Biochemist: The target is a Roadblock/LAMTOR2 domain-containing protein from Chloroflexota: MSWFQEVAANPHIEVALLMDGGGHLIAASQQANTETRRAAAMLRAAEMLADGLADELGRGEVTLLQISTAEAHVLVMPAGRAHYLVLLTQRGAPLELLRTYLSRLQDLPEAEIAAAAQGIPYSPWDDLSVDDLFNALSEWLHNGGDSRS

The starting minibinder is: SRSKEKAAYAVAGLRAAFLKEEYGEIIIKLIKEGKTEEAKKLKAEAREYIIQVYIETYLETMEILNNN

Backbone model:
């Protein structure tokens, strides 16, 4: 059983998602759909904003983003250096124990994190990755904003 | 300034991701209906549009953050 399957099998975890740095799903405890992919993208964006805040405060890197609603907790945390784990739990879940258990995901080798990938396609956009968008913006900025070929 | 850039990347990435999902569904539907030439044309147009939206959103967000 992979590390992701062990996490997803935890009785306190209703949904587990593994995403890359661009918010693309690479593994899910339930069948991925448009709503799941949108949630992953929203949560990645929220995590990036938290990184920005942590940088502004000079308080180190974000290790956990927790969003608690009336019915649930949503946790976003780094998994290795290039991935993020998303967990949906019930309100009564033992968050302190889960946080301790999950804090070790940053210590896993990146290859082991990536090995949990389930081949979830995000075609037709294989030729427009997050890196491709970043590079397009960087090129635009270096050209003074008028190069649009 | 680095924190503002991270925020702008986040907002731009969000918009691009939403567009990818919306156009992706349409493109896949066209392919399933046998309309492969329409799907190719839409994909190429959507790709250019998504890049443009990403850049514009980044710049708009930076403008907002720099002006408070």
């Amino acid at each position: 059983m992979s590390w992701f399957q062990e996490v997803a099998a935890n009785p306190h975890i209703e949904v587990a998602l593994l995403m890359d740095g661009g918010g693309h799903l690479i593994a899910a405890s339930q069948q991925a759909n448009t709503e799941t992919r949108r949630a992953a993208a929203m949560l990645r964006a929220a995590e990036m904003l938290a990184d920005g805040l942590a940088d502004e405060l000079g308080r180190g890197e974000v290790t956990l983003l927790q969003i608690s609603t009336a019915e649930a907790h949503v946790l976003v945390m780094p998994a290795g250096r290039a991935h993020y784990l998303v967990l949906l739990t019930q309100r009564g879940a033992p968050l302190e124990l889960l946080r301790t258990y999950l804090s070790r995901l940053q210590d896993l080798p990146e290859a082991e994190i990536a090995a949990a990938a389930q081949g979830i396609p995000y075609s037709p956009w294989d030729d427009l990755s997050v890196d491709d968008l970043f590079n397009a913006l960087s090129e635009w900025l270096h050209n003074g904003g008028d190069s649009r070929s | 300034s680095r924190s503002k850039e991270k925020a702008a990347y986040a907002v731009a990435g969000l918009r691009a991701a939403f567009l990818k999902e919306e156009y992706g569904e349409i493109i896949i539907k066209l392919i399933k209906e046998g309309k492969t030439e329409e799907a190719k044309k839409l994909k190429a147009e959507a790709r250019e549009y998504i890049i443009q939206v990403y850049i514009e959103t980044y710049l708009e967000t930076m403008e907002i953050l720099n002006n408070n």

Structural biologist: All the structures and effects on binding here are computed, not measured.

Biochemist: So if I swap the binder's glycine 13 to tyrosine and lysine 20 to methionine, does binding go down?

Structural biologist: No, it is predicted to go up. In the binder's first helix, Gly13 has no lasting contact, whereas tyrosine reaches the target's Ala41, Arg44, Ala45, Met48 and Val130. Met20 loses lysine's hydrogen bond to the target's Leu128 backbone but stays against Trp125 and Leu128, greasy neighbours that may suit it. The binder's Glu22 also loses a salt bridge to the target's Arg38. Neither swap can take sole credit, and both enter the parent sequence, the best design so far.

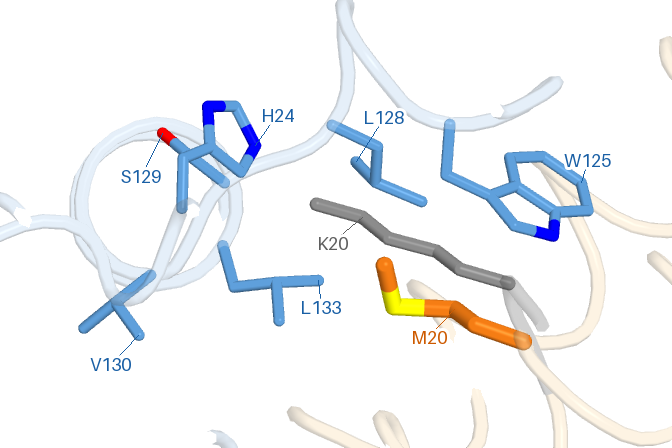
Lysine 20 to methionine near the target's Trp125 and Leu128, with the old side chain gray, the new one orange and target residues blue. Here and below, any dashes link polar atoms that lie close in one sampled model; the description keeps to bonds found in a majority of the models.

Biochemist: Would you estimate that alanine 7 to valine improves, impairs or maintains binding?

Structural biologist: It likely maintains it. Valine turns a glancing contact with the target's Leu49 into a fuller one, without a clear predicted benefit. Ala7 stays.

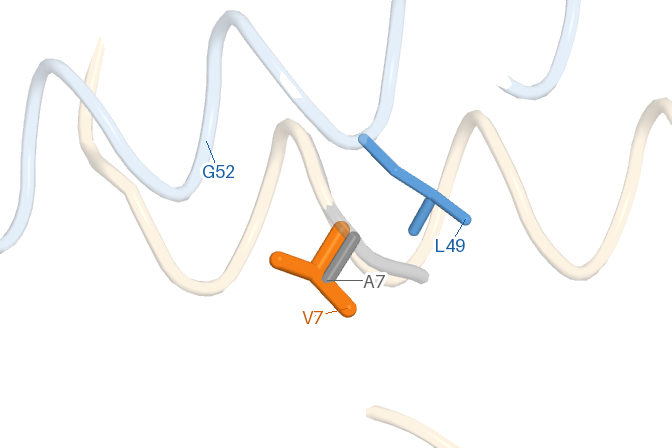
Alanine 7 to valine beside the target's Leu49 and Gly52.

Biochemist: What is the impact of glutamate 21 to lysine?

Structural biologist: Predicted binding strength decreases. Glu21 lies against the target's Arg37 and Arg38, so a positive charge there probably meets repulsion. The mutant cannot be placed reliably, which leaves its contacts uncertain. Glu21 stays.

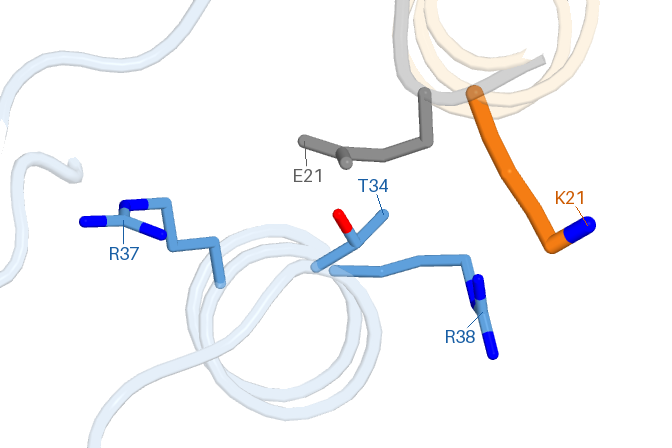
Glutamate 21 to lysine near the target's Thr34, Arg37 and Arg38.

Biochemist: Is tyrosine 13 to serine, with glutamate 63 to aspartate, favourable or unfavourable?

Structural biologist: Neither; the pair looks neutral in the model. Serine gives up the ring's broad contact and only brushes the target's Met48, while position 63, in the second helix, makes no lasting contact either way. The binder's Ile27 gains the target's Pro124 and its Lys43 forms a salt bridge with the target's Asp126, though its Arg47 leaves Trp125. Those shifts may compensate, and Tyr13 does not appear indispensable. Neither swap is kept.

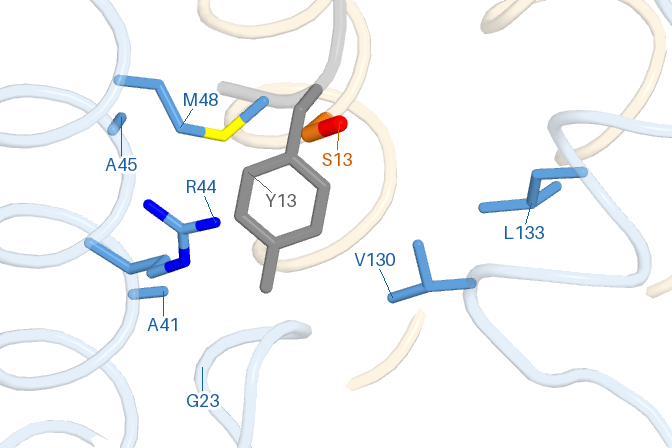
Tyrosine 13 to serine near the target's Ala41, Arg44, Ala45, Met48 and Val130.

Biochemist: Does serine 3 to threonine disrupt association with the target?

Structural biologist: No, predicted association is essentially unaffected. Threonine loses touch with the target's Gly52 and Asp55 but keeps the hydrogen bond to Glu56, perhaps all this position needs. Ser3 stays.

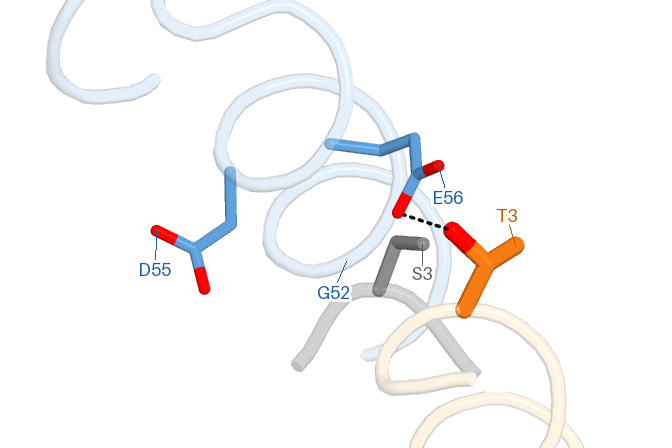
Serine 3 to threonine beside the target's Gly52, Asp55 and Glu56.

Biochemist: If I introduce tyrosine 13 to methionine and isoleucine 55 to tyrosine, does binding go down?

Structural biologist: Yes, it is predicted to drop sharply. The mutant loses the ring at 13 and enlarges Ile55, which normally rests against the target's Leu137 and Trp140. Crowding there is possible, but the modelled complex is too uncertain to tell, and either swap could be responsible. The parent sequence stands.

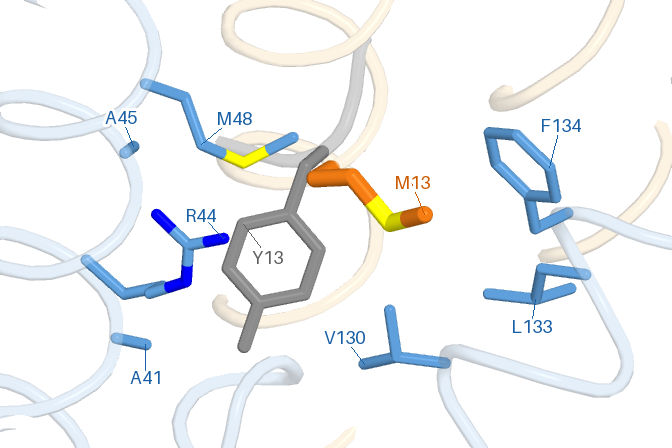
Tyrosine 13 to methionine near the target's Arg44, Ala45, Met48 and Val130.

Biochemist: Should isoleucine 31 to glutamate improve, impair or maintain binding?

Structural biologist: It likely improves it. Ile31 leans on the target's Tyr122, which glutamate only grazes, but the binder's Ile27 and Lys43 both gain contact with the target's Pro124. A polar residue at this edge may let the target loop settle more closely. Glu31 joins the parent sequence.

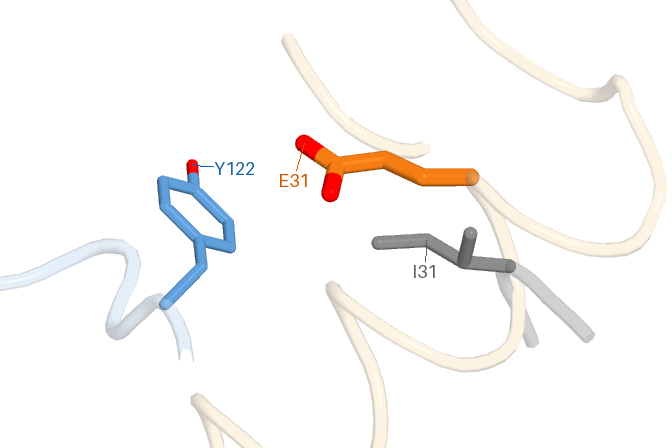
Isoleucine 31 to glutamate beside the target's Tyr122.

Biochemist: How does leucine 14 to methionine affect binding strength?

Structural biologist: It decreases in the prediction. Leu14 nestles against the target's Met42 and Ala45, while methionine loses the former and hardly reaches the latter. The binder's Tyr13 picks up the target's Leu133, but branched leucine seems the better fit and stays.

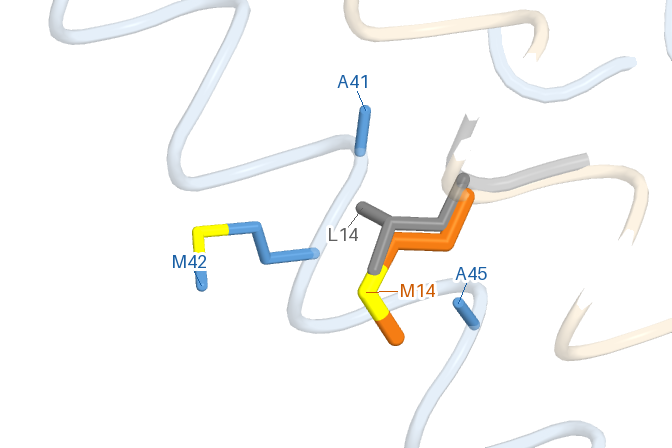
Leucine 14 to methionine near the target's Ala41, Met42 and Ala45.

Biochemist: Is tyrosine 13 to histidine favourable or unfavourable?

Structural biologist: Unfavourable, according to the model. Histidine keeps the target's Met48 and Val130 but loses Ala41, Arg44 and Ala45, while the binder's Ile50 gains the target's Leu128. Lost contact alone cannot explain this, since the serine mutant loses more and holds level. A polar ring may be awkward on this mostly nonpolar patch. Tyr13 stays.

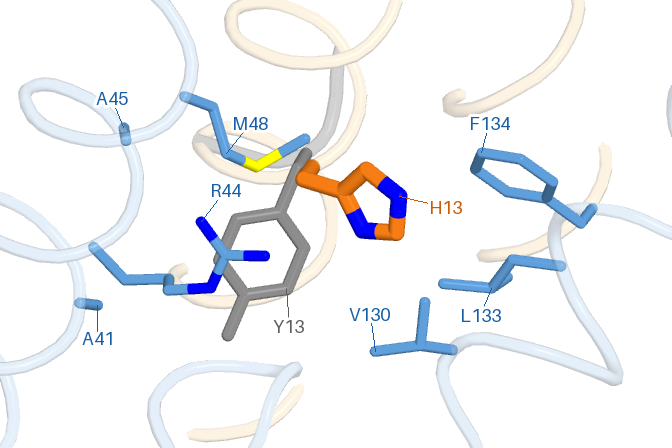
Tyrosine 13 to histidine near the target's Ala41, Arg44, Ala45, Met48 and Val130.

Biochemist: Does alanine 10 to leucine, with glycine 24 to leucine, disrupt association?

Structural biologist: Yes, severely, in the prediction. Ala10 tucks against the target's Ala45, Met48 and Leu49, and Gly24 skims its Pro124 and Trp125. Either site might lack room for leucine, but no dependable arrangement emerges to show which. Both swaps are dropped.

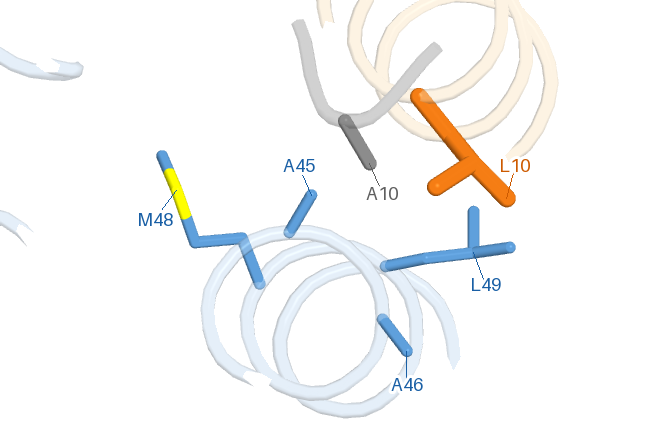
Alanine 10 to leucine near the target's Ala45, Met48 and Leu49.

Biochemist: So if I change tyrosine 54 to valine, does binding go down?

Structural biologist: Yes, a large drop is predicted. From the second helix, Tyr54 spans the target's Leu133, Phe134 and Leu137, whereas valine reaches only Leu133. The binder's Lys43 and Arg47 also lose contact with the target's Pro124 and Trp125, respectively. New contacts elsewhere apparently cannot replace what tyrosine supplies, so it stays.

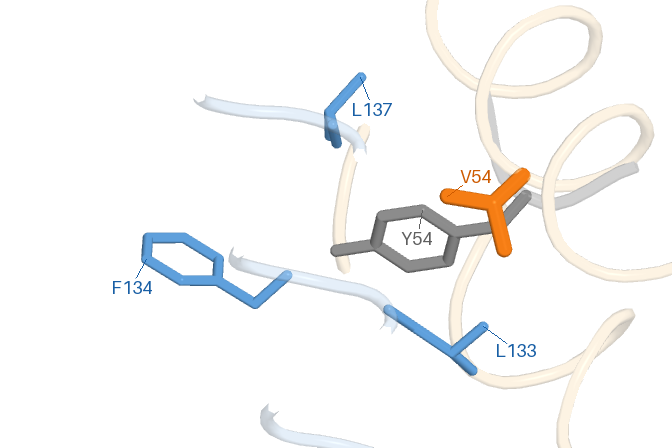
Tyrosine 54 to valine near the target's Leu133, Phe134 and Leu137.

Biochemist: What is your estimate for tyrosine 9 to asparagine?

Structural biologist: It likely improves binding. Tyr9 lies against the target's Phe134 and Leu137. Asparagine touches the target's Met48 instead, and the binder's Tyr58 moves onto Phe134. A shorter side chain may make room for the second helix. Asn9 enters the parent sequence.

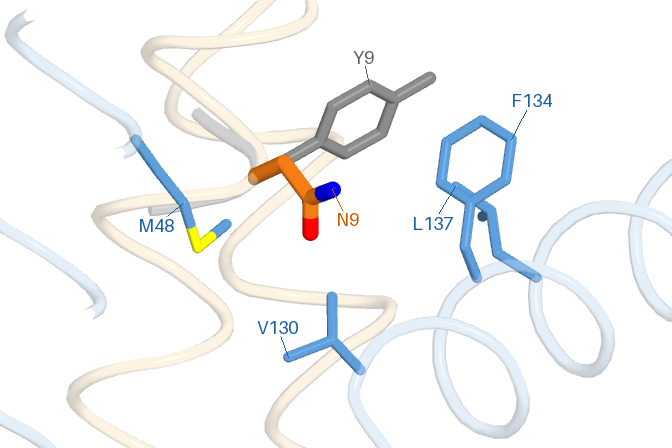
Tyrosine 9 to asparagine near the target's Met48, Phe134 and Leu137.

Biochemist: What does tyrosine 54 to phenylalanine do to binding strength?

Structural biologist: Predicted strength decreases greatly. The ring keeps the target's Leu133 and Phe134 and even adds Leu137. However, the binder's Asn9 shifts from the target's Met48 to Phe134, which the binder's Tyr58 leaves, and the binder's Phe18 loses the target's Arg38. The hydroxyl seems important, although no hydrogen bond to the target explains why. Tyr54 stays.

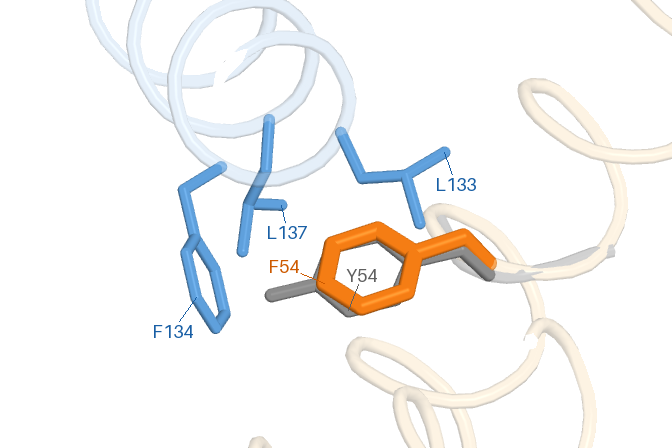
Tyrosine 54 to phenylalanine beside the target's Leu133, Phe134 and Leu137.

Biochemist: Is alanine 10 to arginine, with arginine 47 to methionine, favourable or unfavourable?

Structural biologist: Strongly unfavourable, as modelled. A long, charged side chain may not fit where Ala10 meets the target's Ala45, Met48 and Leu49, but the mutant also replaces Arg47, which lies along the target's Trp125 and Leu128. Its placement is unreliable and the two effects cannot be separated. Neither swap is kept.

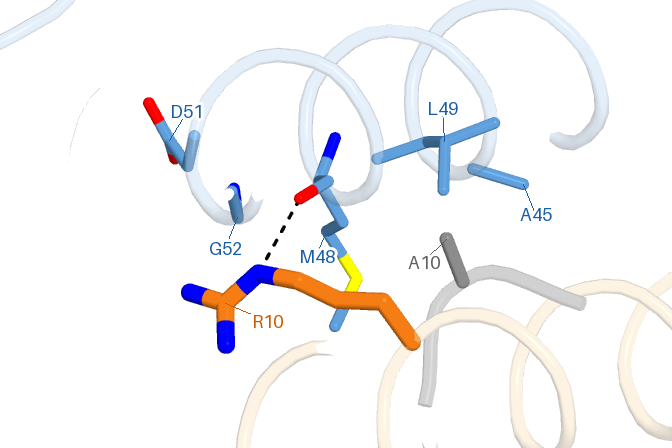
Alanine 10 to arginine near the target's Ala45, Met48, Leu49 and Asp51.

Biochemist: Does isoleucine 51 to glutamate disrupt association?

Structural biologist: No, association is predicted to be about the same. The side chain trades the target's Leu128 for Ala136, and the binder's Glu31 gains a hydrogen bond to the target's Tyr122. The position seems to tolerate a charge, but Ile51 stays.

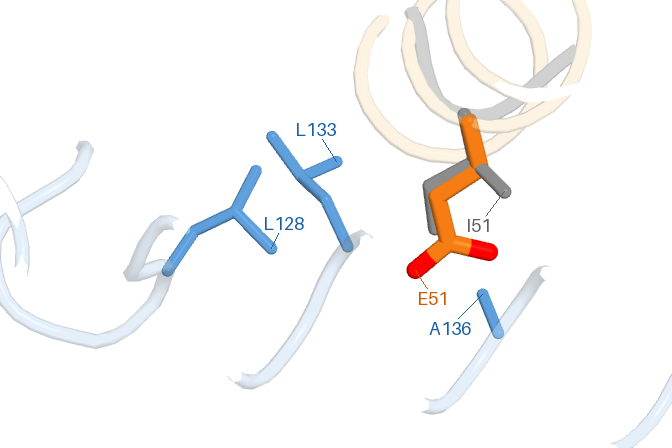
Isoleucine 51 to glutamate near the target's Leu128, Leu133 and Ala136.

Biochemist: If I introduce alanine 46 to glutamine, does binding go down?

Structural biologist: Yes, it drops in the model. Both residues touch the target's Trp125, so the contacts offer no explanation. A small nonpolar group may simply fit better beside that ring. Ala46 stays.

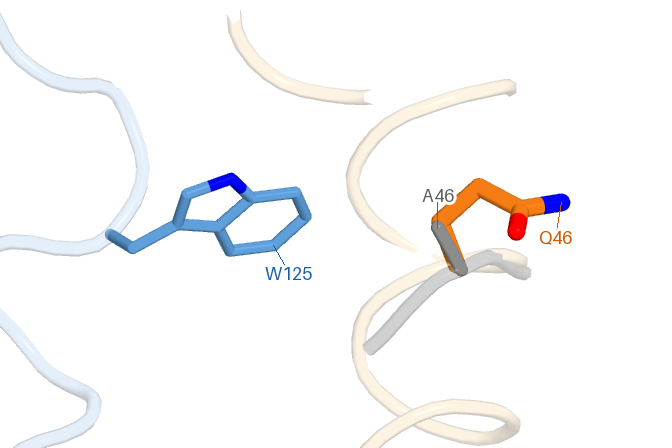
Alanine 46 to glutamine beside the target's Trp125.

Biochemist: Would alanine 10 to glycine improve, impair or maintain binding?

Structural biologist: It likely impairs it. Without the methyl group, the position loses the target's Leu49 and scarcely meets Ala45 and Met48, and the binder's Ile28 leaves the target's Tyr122. Glycine probably leaves a gap and may also loosen the helix. Ala10 stays.

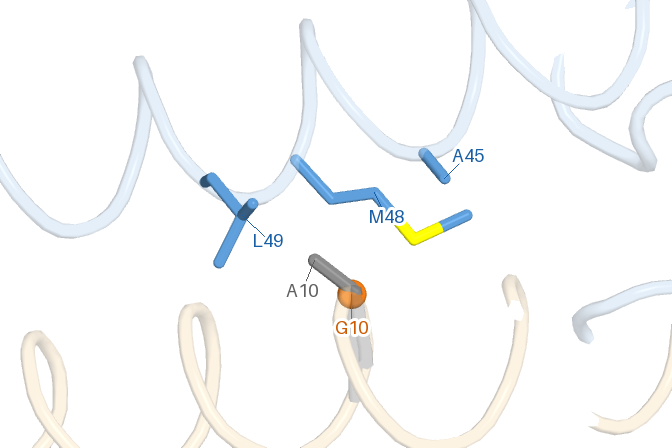
Alanine 10 to glycine near the target's Ala45, Met48 and Leu49.

Biochemist: What is the impact of alanine 7 to valine together with asparagine 9 to glutamine?

Structural biologist: Predicted binding strength decreases. Val7 again rests on the target's Leu49, Gln9 trades the target's Met48 for Phe134, and the binder's Tyr13 gains the target's Leu133. Valine alone is neutral in an earlier parent sequence, so suspicion falls on glutamine, which reaches toward Phe134 as Tyr9 does. Neither swap is kept.

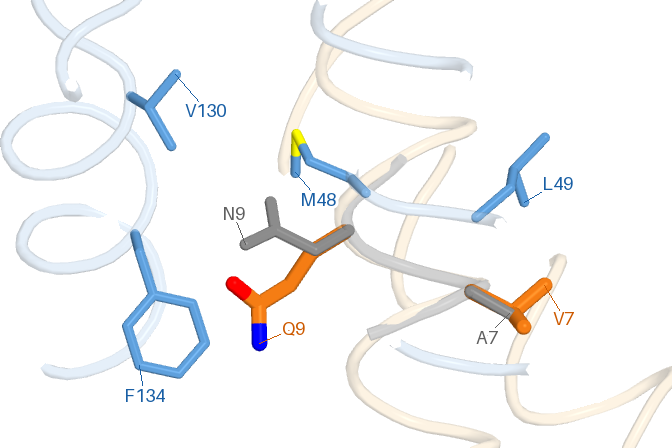
Asparagine 9 to glutamine and alanine 7 to valine near the target's Met48, Leu49 and Phe134.

Biochemist: Which design is best overall?

Structural biologist: The one carrying Asn9, Tyr13, Met20 and Glu31, which is predicted to bind far better than the start, with a confidently modelled interface: SRSKEKAANAVAYLRAAFLMEEYGEIIIKLEKEGKTEEAKKLKAEAREYIIQVYIETYLETMEILNNN

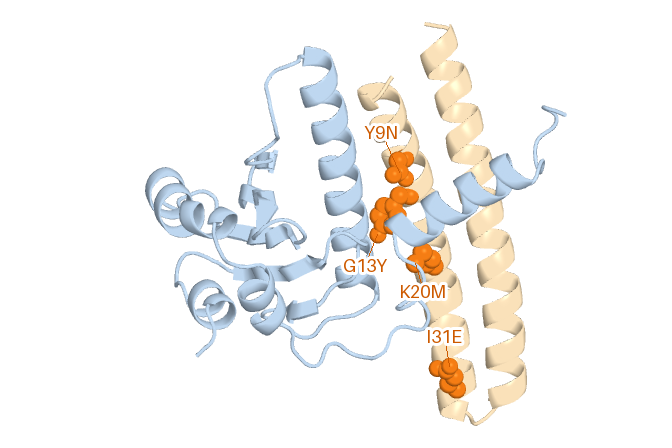
The final complex, with the target pale blue, the binder pale orange and side chains that differ from the start as orange spheres.

Biochemist: What does this target want from a binder?

Structural biologist: The predictions favour a close nonpolar fit against the target helix bearing Met42, Ala45, Met48 and Leu49, supplied by the binder's Ala10 and Leu14. Tyrosine at 13 covers the adjoining surface, though it may not be essential. The target's Trp125 is cradled by the binder's Met20, Ile27, Lys43, Arg47, Ile50 and a small Ala46. The target's Leu133 and Phe134 call for tyrosine specifically at binder position 54, with Ile55, Tyr58 and Leu59 extending the cover to the target's Leu137 and Trp140. A short asparagine at 9 appears to leave room for that arrangement.

Around the edges, the predictions favour glutamate at 21 facing the target's arginines, glutamate at 31 near its Tyr122, and a hydroxyl at 3 for its Glu56. Binder positions 7 and 51 look more forgiving. The modelled results argue against glycine at 10, histidine at 13, methionine at 14, lysine at 21, glutamine at 46 and, most strongly among single swaps, valine or phenylalanine at 54. Bulk at 10, 24 or 55 and glutamine at 9 are also suspect, though each appears only alongside another swap.